Designing a minibinder for a leech HMG box

The target comes from an HMG box domain-containing protein of the leech Helobdella robusta. HMG boxes are small helical domains that typically bind DNA.

Target sequence: MTSNAFKTPKIKRPMNAFMLYRKDESVQYCKTFANILEMNAELGKKWKNEPQDVKDRYFKLAELEKQQHKQQNPDYKFRPNRK

Starting binder, 66 residues in three helices: SEEEEEEIEMIRGAADFYLGYLKDAKKNGEPPDEDFVYEIRDFLEQYKDHADKLRGIFEEIIKLLQ

This is the structural model for those sequences.
């Protein structure tokens, strides 16, 4: 009779280029930066100065992530909350 | 002071990262991730006292969060 008491797996949205970049760079951050402000400041500075071919690589990775997410979660629905 | 300028540059760098994220989300027609939106809003509130010196980029972020 009880419903909805179980944990369900969270299906996270696919990461875009900036989240993928932060993921890759954050491997170093527990050894280098003390806090999230310092981390994001370095991310902003590095991204701004990345060659365009590096930026394009992350945009292509994000597109692949989106396509894989769609294949793995064909029933997943976004509930956009914009007016 | 040199210390204040370093803090402002750090805040600007983080704002640049958030702005890049938000612009990409808008370009792709996808709403930004809700957990990340909370992070961005906390950032804006935490550093609102620097808004005069960072007004342009803070305003861009706020517009994209609307």
């Amino acid at each position: 009779m009880t419903s909805n008491a179980f944990k369900t797996p969270k299906i996270k949205r696919p990461m875009n280029a900036f989240m993928l970049y932060r993921k890759d760079e954050s491997v170093q951050y527990c050894k280098t930066f003390a806090n999230i402000l310092e981390m994001n400041a370095e991310l902003g500075k590095k991204w701004k100065n990345e060659p365009q071919d590096v930026k394009d690589r992350y945009f292509k990775l994000a597109e692949l992530e989106k396509q894989q997410h769609k294949q793995q979660n064909p029933d997943y629905k976004f509930r956009p909350n914009r007016k | 002071s040199e210390e204040e300028e370093e803090e402002i540059e750090m805040i600007r760098g983080a704002a640049d990262f958030y702005l890049g994220y938000l612009k990409d989300a808008k370009k792709n027609g996808e709403p930004p991730d809700e957990d990340f939106v909370y992070e961005i809003r906390d950032f804006l509130e935490q550093y609102k006292d620097h808004a005069d010196k960072l007004r342009g980029i803070f305003e861009e972020i706020i517009k994209l969060l609307q």

The site spans target helices carrying F18, M19, R22, L37, N40 and A41, along with loop residues such as R13 and N16. Every structure and effect described here is computed, and none is measured. Each variant makes substitutions in the current lead, the best binder so far.

Problem: What do E30Q, F36R and E39Q do to the starting binder?

Solution: The variant is predicted to bind far worse, with no reliable placement. The glutamines remove the charges that paired with target K66 and R22, while arginine replaces a ring lying against target M19 and R22. Poorer charge matching is a plausible cause.

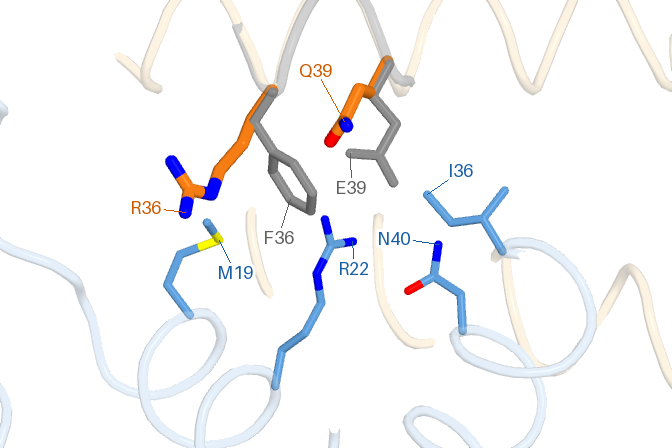
E39Q and F36R laid onto the earlier pose near target M19, R22 and N40, with old side chains gray, new ones orange and target residues blue. Throughout, dashed lines are the polar contacts of just the one model drawn; the discussion ignores those that don't recur across predictions.

Problem: How does F17L fare?

Solution: Predicted binding is far worse. Binder F17 sat among target F18, R22, N40 and L43, and with leucine no convincing complex forms. Leucine is also hydrophobic, so the ring's size and shape probably matter.

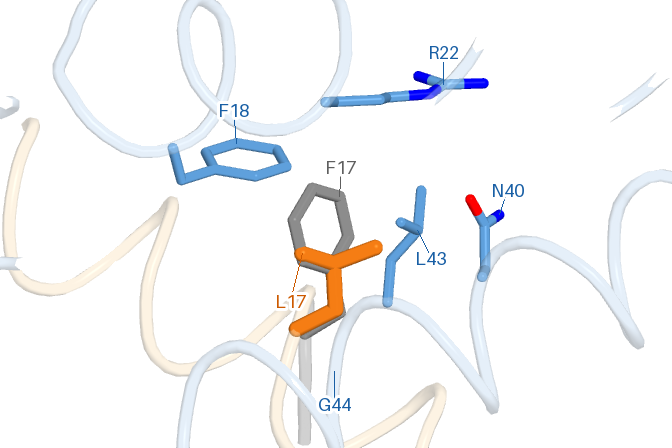
F17L among target F18, R22, N40, L43 and G44.

Problem: What about D33A, E39Y and Y47F?

Solution: Together they are predicted to bind far worse, leaving the pose uncertain. Binder D33 only grazed target R13, and Y47 rested on target L37. Losing the salt bridge from binder E39 to target R22 is a likely cost, though it is not tested alone.

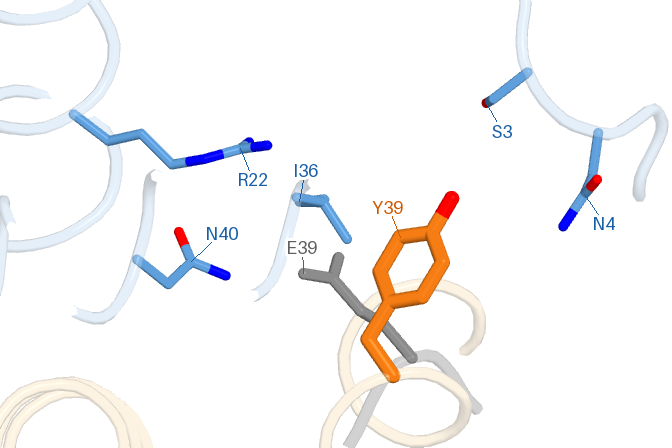
E39Y near target R22, I36 and N40.

Problem: What happens with E30D in the binder's loop?

Solution: This variant is predicted to bind better and becomes the current lead. The shorter acid keeps the salt bridge to target K66, and binder D16 gains one to target K48. Aspartate may allow slightly different seating.

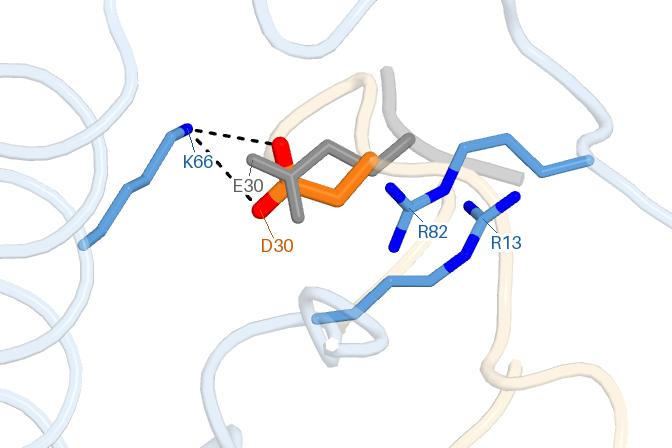
E30D with target R13, K66 and R82.

Problem: What follows from I11V, D30R and P32A?

Solution: Modelled binding is far worse, and no dependable pose emerges. Binder I11 touched target L37, and P32 skimmed target R13. D30R puts a positive charge where an acid paired with target K66, so repulsion may contribute.

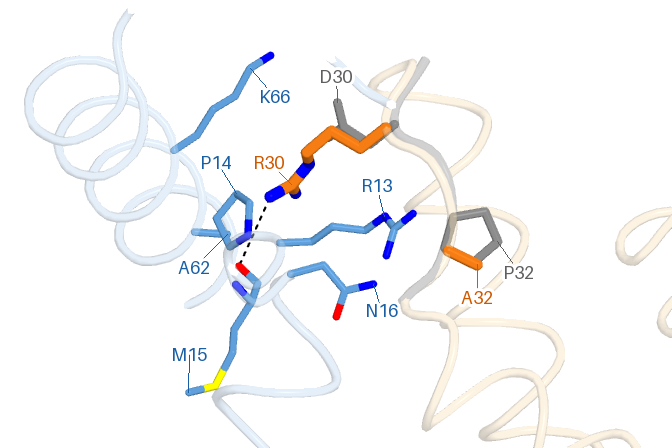
D30R and P32A near target R13, N16 and K66.

Problem: How do F17M, Y18Q and Y21N affect the first helix?

Solution: The variant is expected to bind far worse and cannot be placed with confidence. The original rings covered a patch including target F18, M19 and N40. Flexible or small polar side chains probably cannot replace that broad surface.

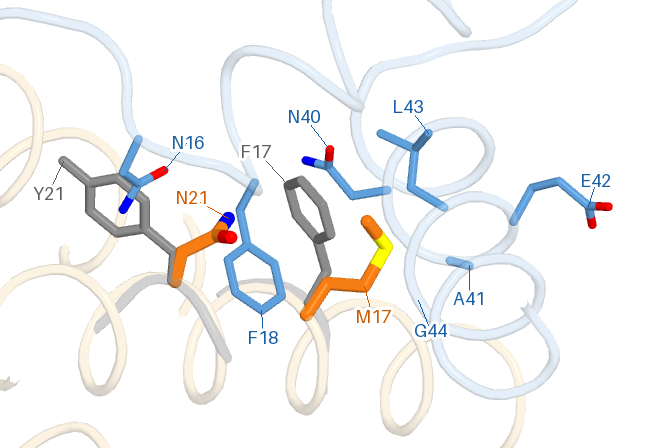
F17M and Y21N laid onto the earlier pose beside target N16, F18, N40 and L43.

Problem: What comes of Y21F, F36D and E39V?

Solution: The prediction is far worse binding, without a clear pose. Binder position 21 keeps its ring, but the second helix loses both the ring and the acid that met target R22. Those losses may matter more than the missing hydroxyl.

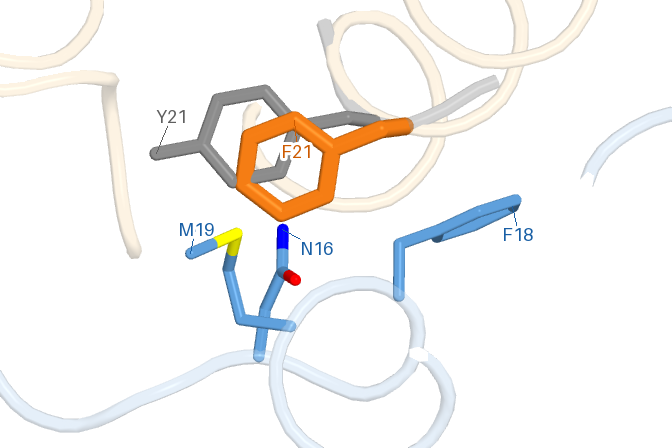
Y21F laid onto the earlier pose near target N16, F18 and M19.

Problem: What does I11K do?

Solution: Predicted binding stays about the same. Lysine leans on target L37 as isoleucine did, presumably through its hydrocarbon stem. The current lead keeps I11.

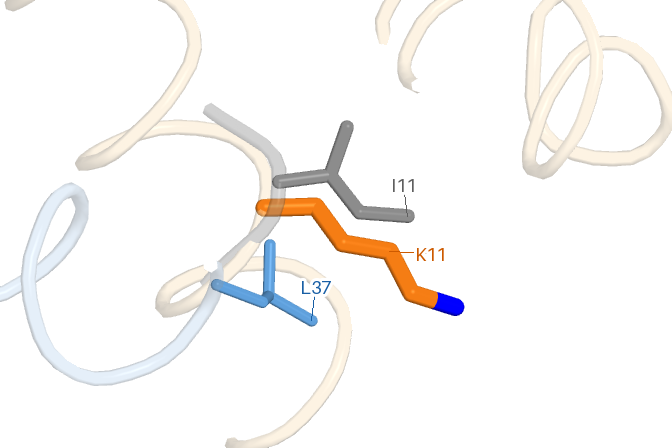
I11K beside target L37.

Problem: How does D16E compare?

Solution: It is predicted to bind about equally well, and is not kept. The salt bridge to target K48 fades to a glancing contact, suggesting that this pairing contributes little.

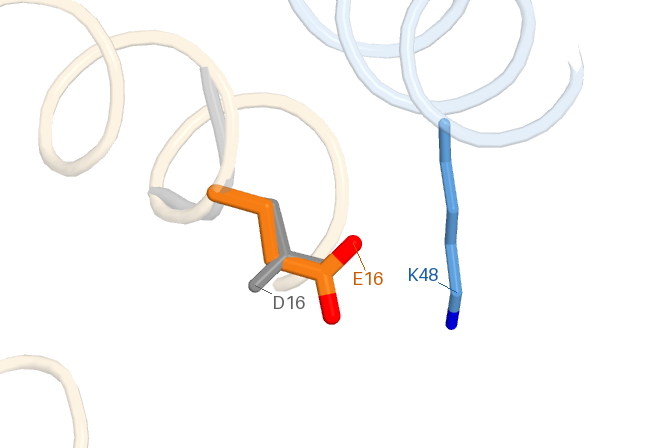
D16E beside target K48.

Problem: What is the effect of D33K in the loop?

Solution: This variant is predicted to bind worse. Lysine lies against target R13, which aspartate only brushed, and the backbone of binder P32 gains a hydrogen bond to that arginine. Bringing two positive charges together may outweigh the added contact.

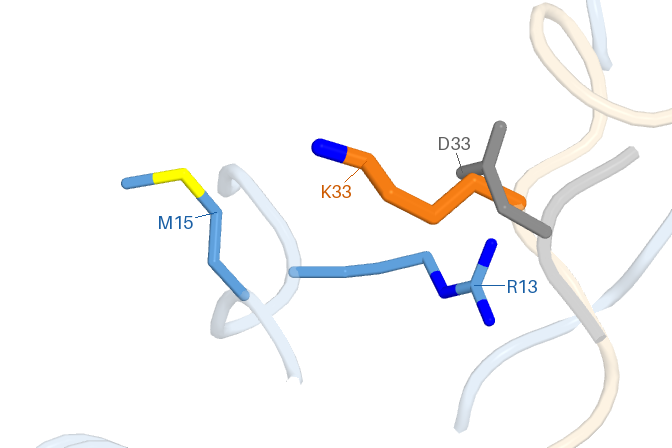
D33K with target R13 and M15.

Problem: What about F17V, N28D and F36Y?

Solution: Computed binding is worse. Binder V17 retains only target F18 as a partner, and binder Y36 scarcely reaches target R22. The pose shifts: binder D28 and D30 form salt bridges with target R13, while binder A14 and Y18 lose their packing on target N40. The new pairings apparently cannot make up for the central losses.

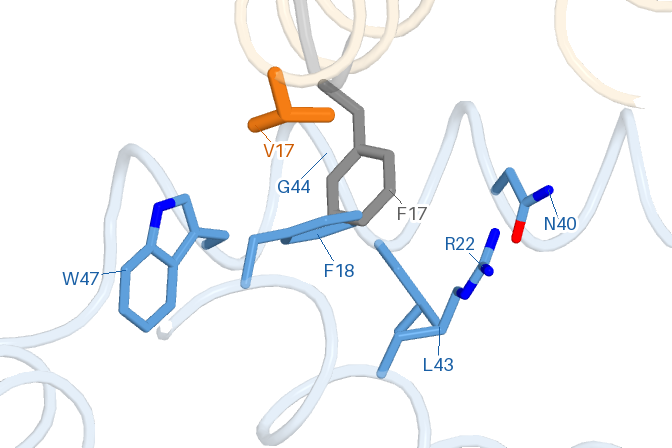
F17V among target F18, R22, N40 and L43.

Problem: How do G13Y, E34P and I62V fare?

Solution: The trio is predicted to bind better, and all three join the current lead. Where glycine offered almost no contact, tyrosine lies across target A41 and K45. Binder A14 also gains target A41, although binder F17 and F43 lose target N40 and L37, respectively. With binder P34 hardly touching the target and V62 making no lasting contact, tyrosine is a plausible but unproven source of the gain.

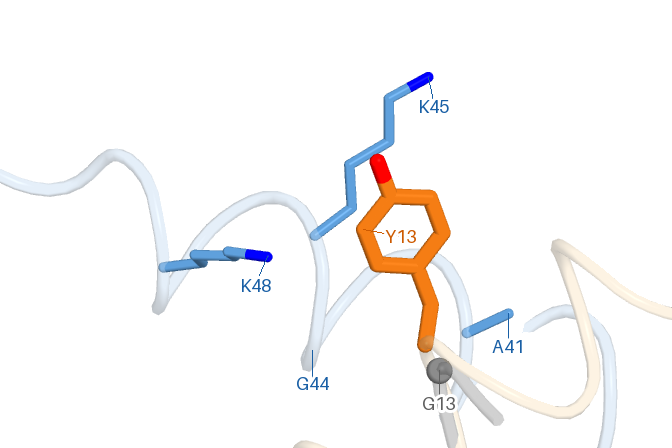
G13Y beside target A41, G44, K45 and K48.

Problem: What happens with M10T, A25V and P31E?

Solution: Predicted binding is better, making this the current lead. Binder E31 keeps the backbone hydrogen bond to target R13 and adds packing against target R79, whose charge may suit an acid. Binder T10 holds target L37 and A41 but drops target E38, V25 grazes target N16, and binder F43 regains target L37. The individual effects cannot be separated.

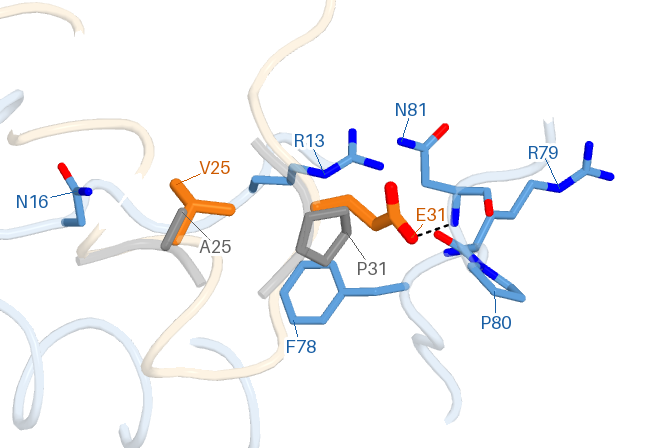
P31E and A25V near target R13, N16 and R79.

Problem: What do E3A, D16E and K26R change?

Solution: Expected binding is essentially unchanged, so the current lead stands. Binder positions 3 and 26 stay out of steady contact. Binder E16 gains a salt bridge to target K48, which D16 no longer held, and binder Y21 adds a backbone hydrogen bond to target N16. These added contacts bring no evident net benefit.

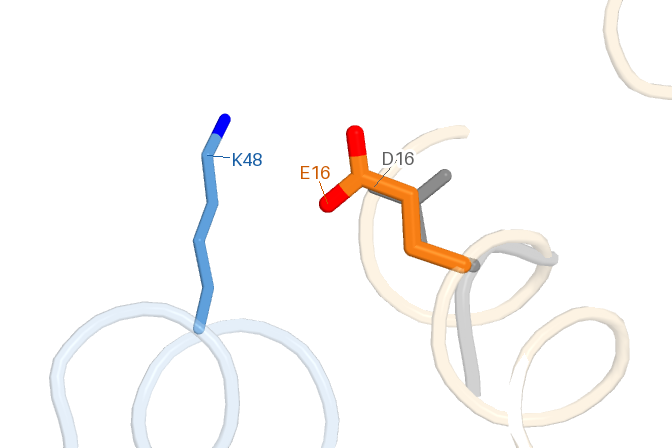
D16E near target K48.

Problem: What results from D24S, F43M and K63R?

Solution: This variant is predicted to bind far worse, with no trustworthy pose. Binder D24 hydrogen-bonded to target N16 and touched target F18, while binder F43 covered target L37. Either change could be responsible; binder K63 had no regular partner on the target.

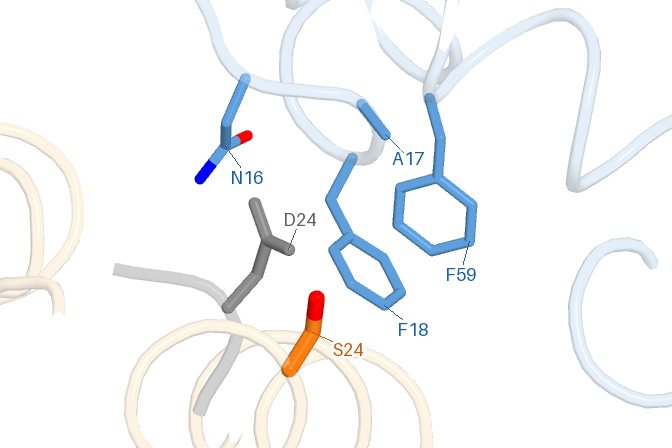
D24S near target N16, A17, F18 and F59.

Problem: How do F17L, E39D and Y47F perform?

Solution: Binding is predicted to be far worse, and the placement is unresolved. F17L was already damaging alone. Shortening binder E39 may also strain its links to target R22 and N40, while binder position 47, formerly against target L37, loses only a hydroxyl.

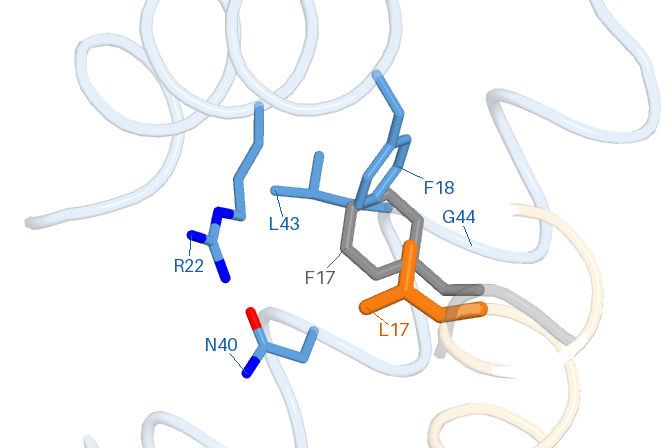
F17L with target F18, R22, N40, L43 and G44.

The best design carries M10T, G13Y, A25V, E30D, P31E, E34P and I62V. It is predicted to bind far better than the start, with a confidently modelled interface.

Final sequence: SEEEEEEIETIRYAADFYLGYLKDVKKNGDEPDPDFVYEIRDFLEQYKDHADKLRGIFEEIVKLLQ

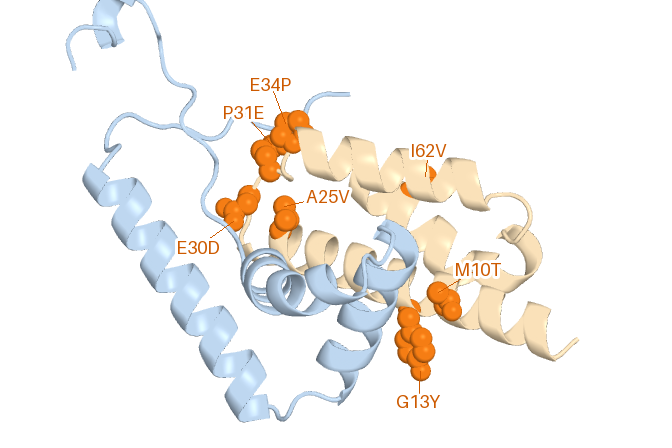
The final complex, with the target pale blue, the binder pale orange and side chains that differ from the start as orange spheres.

For this target, the predictions favor an aromatic face on the binder's first helix: F17 and Y21 against target F18, Y18 hydrogen-bonding to target N40, and Y13 over target A41 and K45. Of these, only F17 is tested alone. Nearby, binder D24 supplies a polar partner for target N16.

On the second helix, they favor a ring at 36 and glutamate at 39 to meet target R22, with binder F43 and Y47 covering target L37. In the loop, aspartate is preferred over glutamate at 30, and glutamate fits at 31 beside target R13 and R79. Binder positions 11 and 16 tolerate the single substitutions tried.

The predictions argue against shrinking the central rings or placing positive charges at binder positions 30, 33 and 36, which face the target's lysine and arginines. Much of that evidence comes from combined substitutions, so the overall pattern is firmer than most individual assignments.